Substitutions in a minibinder against SarZ

The target was the HTH-type transcriptional regulator SarZ from Aerococcaceae.

Target sequence: MNKIKEVESLKAYIGLKRTTNRIEADTRKLIAKYKLNMNEFAILEFLLHKGPATMQVLKEGILAANTSITYIVDKLCEKNYIVREFDSKDRRIINVSLTEQGRELISELFPIHAEQLTEAFEHISLEEMGQLRHLLKKINGISSNF

Starting binder sequence: MSRAERFLRRFRRFMRRWLRAFNKAKREGNEEKLKKLTSIMIAFYRALFALEDDSLDDLEAILDRAIAALERVI

Structure prediction before any mutation:
Amino acid sequence: MNKIKEVESLKAYIGLKRTTNRIEADTRKLIAKYKLNMNEFAILEFLLHKGPATMQVLKEGILAANTSITYIVDKLCEKNYIVREFDSKDRRIINVSLTEQGRELISELFPIHAEQLTEAFEHISLEEMGQLRHLLKKINGISSNF
Amino acid sequence: MSRAERFLRRFRRFMRRWLRAFNKAKREGNEEKLKKLTSIMIAFYRALFALEDDSLDDLEAILDRAIAALERVI
Repeated sequence: MNKIKEVESLKAYIGLKRTTNRIEADTRKLIAKYKLNMNEFAILEFLLHKGPATMQVLKEGILAANTSITYIVDKLCEKNYIVREFDSKDRRIINVSLTEQGRELISELFPIHAEQLTEAFEHISLEEMGQLRHLLKKINGISSNF
Repeated sequence: MSRAERFLRRFRRFMRRWLRAFNKAKREGNEEKLKKLTSIMIAFYRALFALEDDSLDDLEAILDRAIAALERVI
């Protein structure tokens, strides 16, 4: 009984990994046209999603565990897509936000990226997408009260 | 055509209309229109991802607002 669940869990993990790799390959091709790597795109997308954030919040929210958040932020600042500002009340806190150039870039990228994702899931019905999203939430966490 | 499929058609049309307007504003150097279009897209994106439940009523309301905002700019 537990061995069946164990085998199905391994198969599910392999499937998740393959699907993620396929989608990310398409994303890398898209963002490379804008001279971005996945780590830089992740920060831009996070800031688009959540608005301005502290360096600590970015560090906790970004999936790229093996890369320094400071290095990625430096690269995006050099490209003038984000800006760092010391917090007015506590100068030990650094706030990060999109510049106007960064806002324009990610706003242009979003519709193109959304169309790629729509195509990536074209064989999945909207009902199946809802089921998938529900299952992923269960795997990754508990109810919305967390 | 289901309600959900109709929403997706409207969603894709909005995205394409927005992108055409954005590209036109870029070619014309119209910084004021670029700023307005950018604000529309960011507000739309944030509203979509702030939903706790993905009801079609809420999704349609968000899209309706974005389309109305785009119509006022173009």

All structures and effects on binding described here were computed, and none was measured.

The first mutant changed the binder's Trp18 to Tyr in helix 1 and Phe49 to Ala in helix 2. It was predicted to bind better than the starting design and became the reference, the design on which further substitutions were made and judged. Trp18 had rested against the target's Ser107, Glu108 and Pro111. Tyrosine gave up Glu108 but added a hydrogen bond to the Ser107 backbone, while Ala49 still reached target His49. The binder's Thr38 backbone also gained a hydrogen bond to Ser107, and its Tyr45 gained one to the backbone of target Phe110. Smaller side chains may have let the helices settle better, though neither substitution could be credited alone.

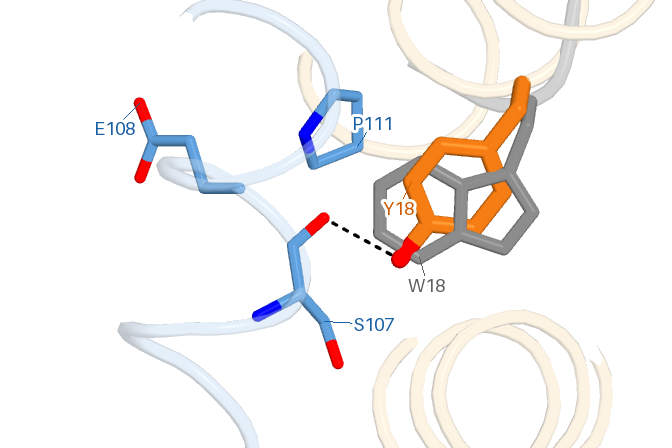
Trp18 to Tyr, with the old side chain in gray, the new one in orange and target Ser107, Glu108 and Pro111 in blue. The close-ups each come from a single predicted structure, whose polar contacts are dashed; the text counts only contacts that most of the models share.

Ala4 to Met and Leu19 to Arg, both in helix 1, left predicted binding about the same, and the reference was kept. The longer methionine lay against target Leu126, which alanine had only grazed. Arg19 stayed on target Pro111 but lost leucine's contact with Ile112, and the binder's Arg12 lost its salt bridge to target Glu115. Gains near the start of the helix may have offset the losses farther along.

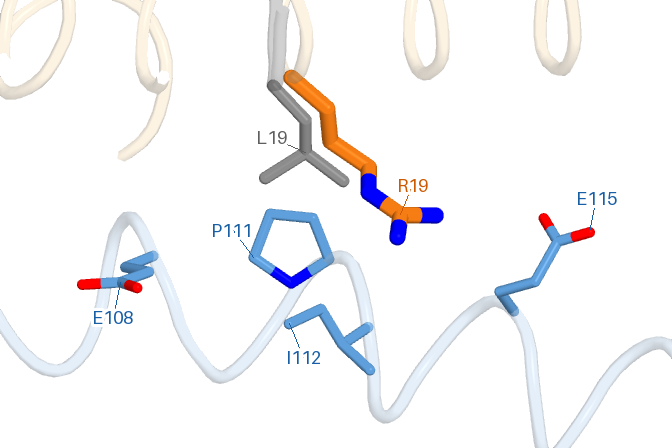
Leu19 to Arg beside target Glu108, Pro111, Ile112 and Glu115.

With Lys35 to Gln and Thr38 to His in helix 2, the binder was predicted to bind far worse. Lys35 had touched target Glu100, and Thr38 had sat against target Arg103 and Ser107. The mutant could not be placed reliably on the target, so its contacts were unknown. One possibility was that a histidine ring needed more room than position 38 offered.

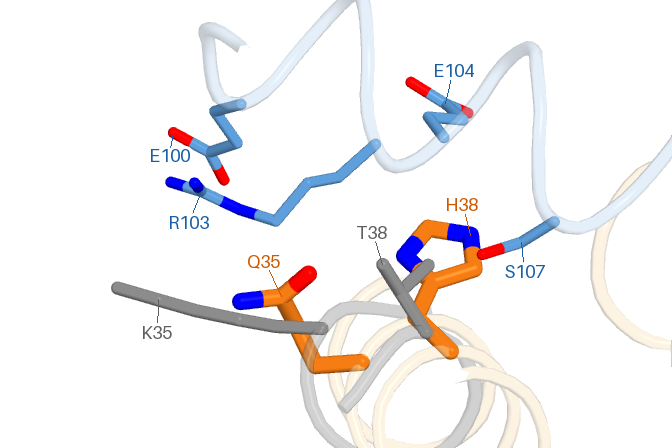
Thr38 to His and Lys35 to Gln, with target Glu100, Arg103, Glu104 and Ser107.

Another mutant paired Glu5 to Ile in helix 1 with Ala49 to Glu in helix 2, and was predicted to bind far worse. Position 5 only brushed target Leu126 with either side chain. Glu49 kept the contact with target His49 and formed a salt bridge with Lys50 beside it, but the hydrogen bonds from binder Thr38 and Tyr45 to target Ser107 and Phe110 disappeared. The new charge pair may have come at the price of a poorer fit along helix 2.

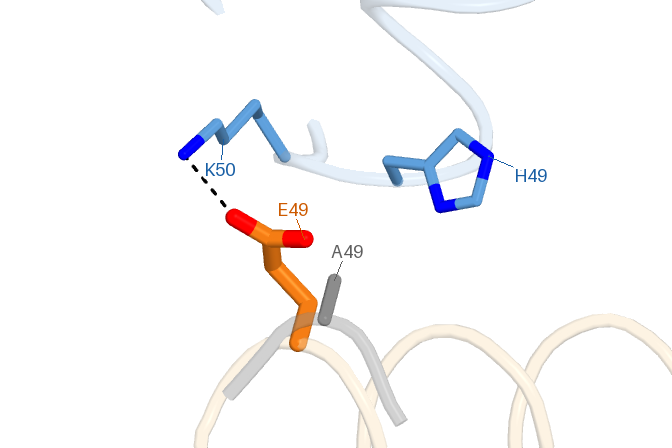
Ala49 to Glu next to target His49 and Lys50.

Changing Ile42 to Asp and Ala49 to Thr, both in helix 2, gave a mutant predicted to bind far worse. Ile42 had nestled among the target's Leu48, Arg103 and Ile106. Aspartate formed a salt bridge with Arg103 but lost Ile106, while Thr49 added a hydrogen bond to target His49. Binder Thr38 and Tyr45 again lost their hydrogen bonds. Stripping water from a carboxylate to place it in a largely nonpolar patch is costly, which plausibly outweighed the new polar contacts.

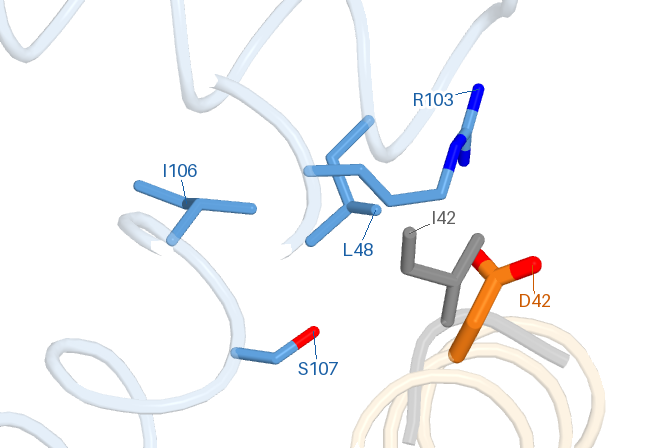
Ile42 to Asp among target Leu48, Arg103, Ile106 and Ser107.

Arg46 to Ile and Ala49 to Leu, in helix 2, made little difference to predicted binding and were not carried forward. Arg46 had donated hydrogen bonds to the backbone of target Leu47 and Leu48, but it also lay near the positive charge of target Arg103. Isoleucine merely skimmed Leu48, and Leu49 kept the contact with target His49. Relief from repulsion, or the added nonpolar surface, may have balanced the lost bonds.

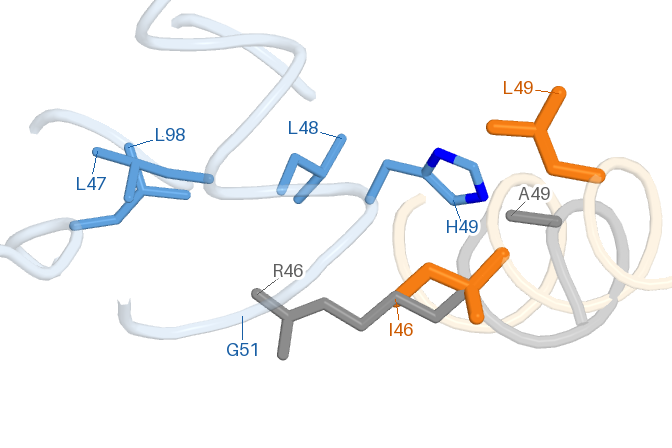
Arg46 to Ile and Ala49 to Leu, with target Leu47, Leu48, His49, Gly51 and Leu98.

A mutant carrying Arg12 to Pro in helix 1, with Lys35 to Glu and Arg46 to Lys in helix 2, was predicted to bind far worse. Proline removed the salt bridge to target Glu115 and the contact with target Thr118, and it tends to disrupt helices. Glu35 paired with target Arg103 but sat close to the negative Glu100 of the target. Lys46 kept arginine's charge without its backbone hydrogen bonds. Any of these could have contributed.

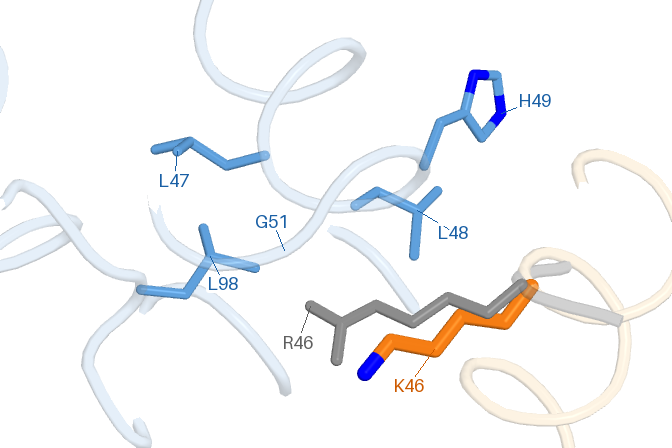
Arg46 to Lys near target Leu47, Leu48, His49, Gly51 and Leu98.

Leu8 to Tyr in helix 1 came with Arg46 to His in helix 2, and this mutant was predicted to bind worse. Position 8 exchanged a faint contact with target Leu126 for packing against Thr118. His46 bonded to the backbone of target Leu48 but no longer to Leu47, and binder Tyr45 came away from target Pro111. Since the Ile46 mutant had tolerated losing arginine's bonds, a shift in fit caused by the new rings seemed a likelier explanation.

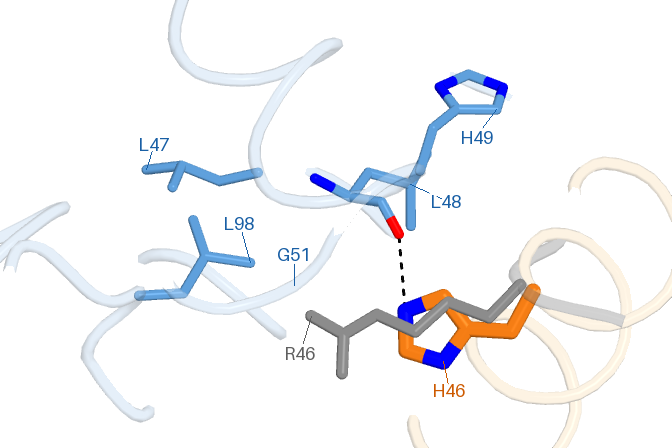
Arg46 to His near target Leu47, Leu48, His49, Gly51 and Leu98.

After Glu5 to Gln and Leu19 to Glu in helix 1, plus Glu31 to Thr in helix 2, predicted binding was worse. Neither Gln5 nor Thr31 held on to the target. Glu19 kept target Pro111, lost Ile112 and brought a negative charge near Glu115, which lost its salt bridge to binder Arg12. The Arg19 mutant had lost those contacts too without a net penalty, suggesting that repulsion from this acidic stretch of the target mattered.

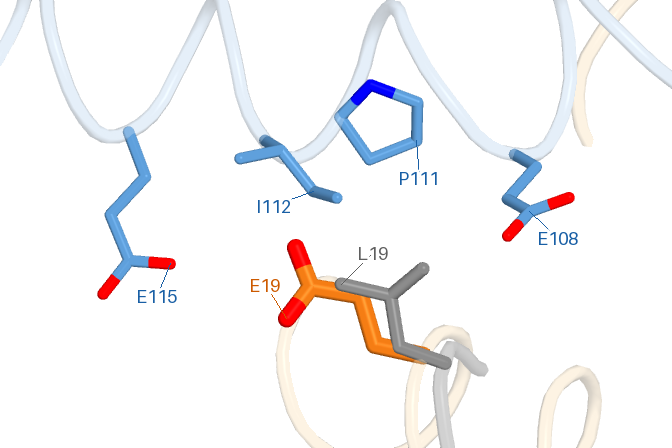
Leu19 to Glu beside target Glu108, Pro111, Ile112 and Glu115.

The combination of Phe22 to Tyr in helix 1 and Glu31 to Asn in helix 2 was predicted to bind worse. Phe22 had lain across target Glu104 and Glu108, and tyrosine replaced the Glu104 packing with a hydrogen bond to that residue's backbone. Position 31 made no lasting contact before or after. Binder Thr38 and Tyr45 lost their hydrogen bonds, so accommodating the hydroxyl may have displaced the neighboring helix.

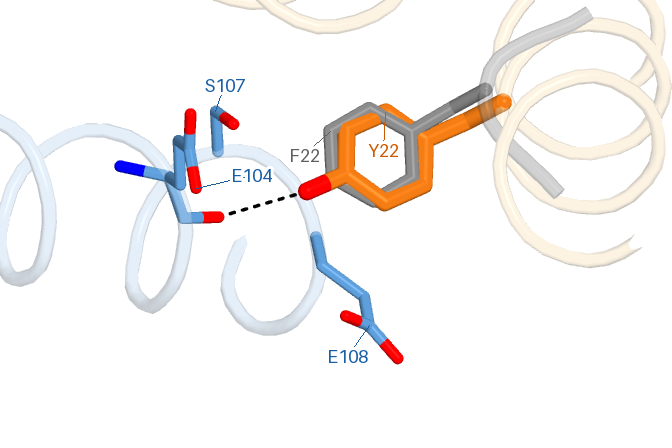
Phe22 to Tyr, with target Glu104, Ser107 and Glu108.

Tyr18 to Thr in helix 1 was tried alongside Leu34 to Pro and Tyr45 to Phe in helix 2. The mutant was predicted to bind far worse, and no dependable bound arrangement emerged. In the reference, both tyrosines had touched target Pro111 and bonded to the target backbone, whereas Leu34 had hardly reached target Glu104. Losing a ring at 18, losing a hydroxyl at 45 and putting proline in a helix were all plausible causes that could not be separated.

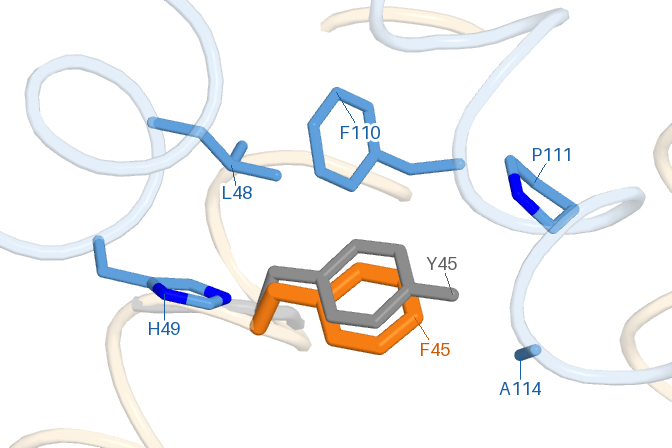
Tyr45 to Phe, laid onto the reference's pose, with target Leu48, His49, Phe110, Pro111 and Ala114.

With Leu8 to Asp in helix 1, Ala49 to Phe in helix 2 and Asp54 to Asn in the following loop, the design was predicted to bind worse. Asp8 lost leucine's light touch on target Leu126, and neutral Asn54 could not keep the salt bridge to target Arg133. Phe49 covered target His49 and Lys50, while binder Tyr18 lost its hold on target Ser107. This fitted the idea that a large ring at 49 hindered seating, without proving it.

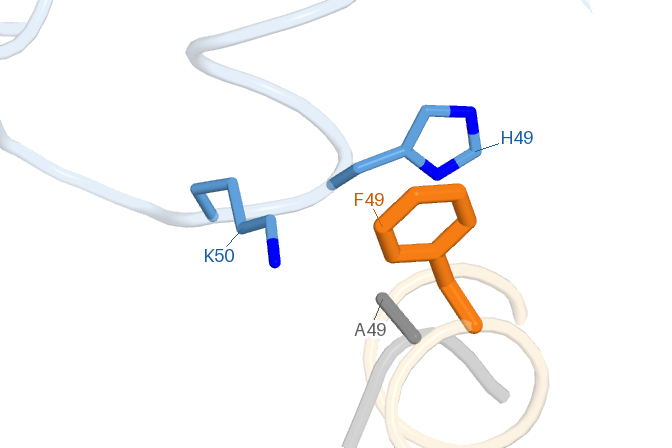
Ala49 to Phe next to target His49 and Lys50.

Changing Thr38 to Ala in helix 2 and Leu70 to Phe in helix 3 gave a mutant predicted to bind better, and it became the reference. Threonine's packing on target Arg103 and Ser107 and its backbone hydrogen bond gave way to glancing contacts with those residues and Glu104. Position 70 had no stable contact in either form, so the contacts did not explain the gain. Alanine's preference for helices, or better internal packing by phenylalanine, might have helped.

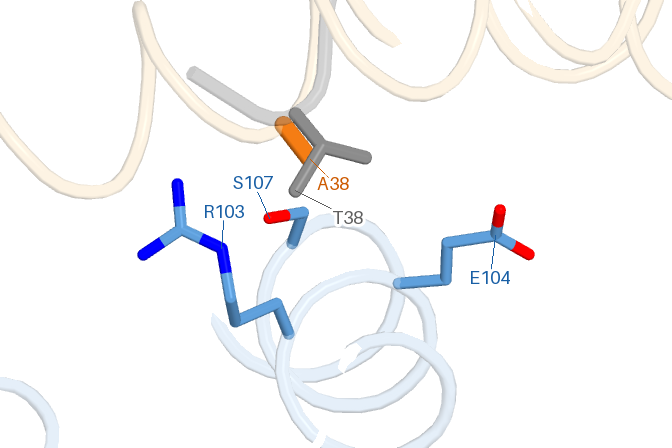
Thr38 to Ala opposite target Arg103, Glu104 and Ser107.

Ala38 to Ser in helix 2 and Asp54 to Asn in the loop made predicted binding worse than that of the new reference. The Ser38 backbone regained the hydrogen bond to target Ser107, but binder Ile42 lost target Ile106, and binder Tyr45 lost its bond to target Phe110. Asn54 again gave up the salt bridge to target Arg133. The recovered bond was apparently worth less than what was lost.

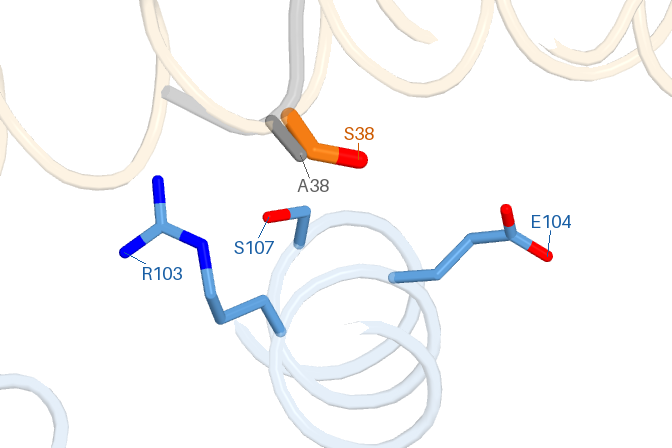
Ala38 to Ser opposite target Arg103, Glu104 and Ser107.

A mutant with Lys35 to Arg and Ala38 to Thr in helix 2, and Asp54 to Val in the loop, was predicted to bind worse. Arg35 let go of target Glu100, and valine could not pair with target Arg133. Thr38 pressed against target Arg103 and hydrogen-bonded to Ser107, yet binder Ile42 again lost target Ile106. A side chain larger than alanine may have held helix 2 slightly away, although the missing loop charge could also have explained both this result and the previous one.

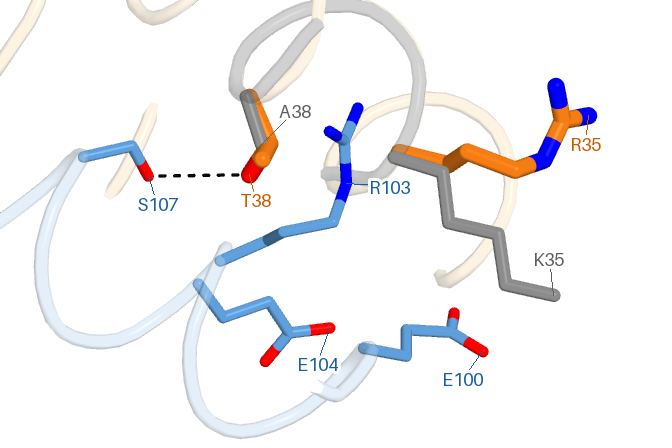
Ala38 to Thr and Lys35 to Arg, with target Glu100, Arg103, Glu104 and Ser107.

Asn23 to His in helix 1 was tried alongside Glu31 to Arg and Leu48 to Gln in the binder's helix 2. The mutant was predicted to bind better and became the reference. Asn23 had scarcely reached target Glu108, whereas histidine lay against it and formed a hydrogen bond. Arg31 made a salt bridge with target Glu104 from a position where glutamate, threonine and asparagine had found no partner. Binder position 48 remained out of contact. The gain plausibly came from complementing the target's acidic surface, though no substitution was tested alone.

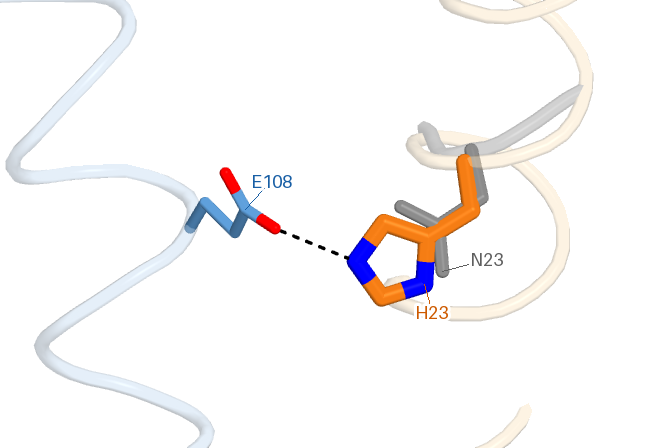
Asn23 to His beside target Glu108.

With Arg16 to Val in helix 1 and Ser39 to Asn in helix 2, the binder was predicted to bind about as well as the reference, which was retained. Neither residue at 16 engaged the target, and asparagine hydrogen-bonded to target Arg103 as serine had. Either small polar side chain seemed able to fill that role.

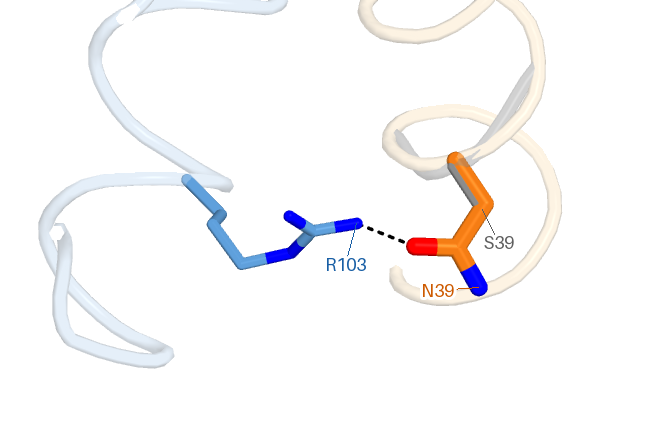
Ser39 to Asn beside target Arg103.

The best design overall carried Trp18 to Tyr, Asn23 to His, Glu31 to Arg, Thr38 to Ala, Leu48 to Gln, Phe49 to Ala and Leu70 to Phe. It was predicted to bind far better than the starting design, with a confidently modelled interface.

Final binder sequence: MSRAERFLRRFRRFMRRYLRAFHKAKREGNREKLKKLASIMIAFYRAQAALEDDSLDDLEAILDRAIAAFERVI

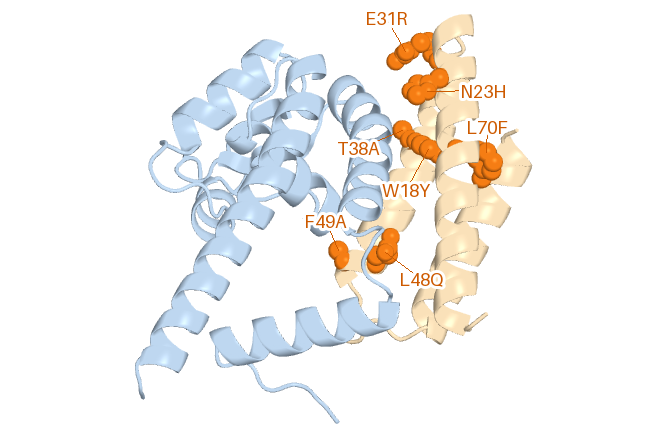
The final complex, with the target in pale blue, the binder in pale orange and the side chains that differ from the start as orange spheres.

The predictions favored a binder that covered the target's nonpolar surface and hydrogen-bonded to its backbone. Binder Tyr18 and Tyr45 did both, joining Met15, Leu19 and Met41 around target Pro111, while the hydrophobic Ile42 met target Leu48 and Ile106. Alanine was favored at binder positions 38 and 49, although leucine at 49 was tolerated alongside Ile46. Around this center, the preferred design faced the target's glutamates with positive or hydrogen-bonding side chains: Arg12 for Glu115, His23 and Lys26 for Glu108, Arg31 for Glu104 and Lys35 for Glu100. It also kept phenylalanine at 22, a small polar residue at 39 and aspartate at 54, although the Asp54 salt bridge was not among the final contacts.

The predictions disfavored mutants with acidic residues at binder positions 8, 19, 35, 42 or 49, histidine at 38, or proline within a helix. Because substitutions always came in groups, each of these preferences remained an inference. Across the mutants, a new salt bridge or hydrogen bond was most promising when it extended the interface and left the central contacts in place.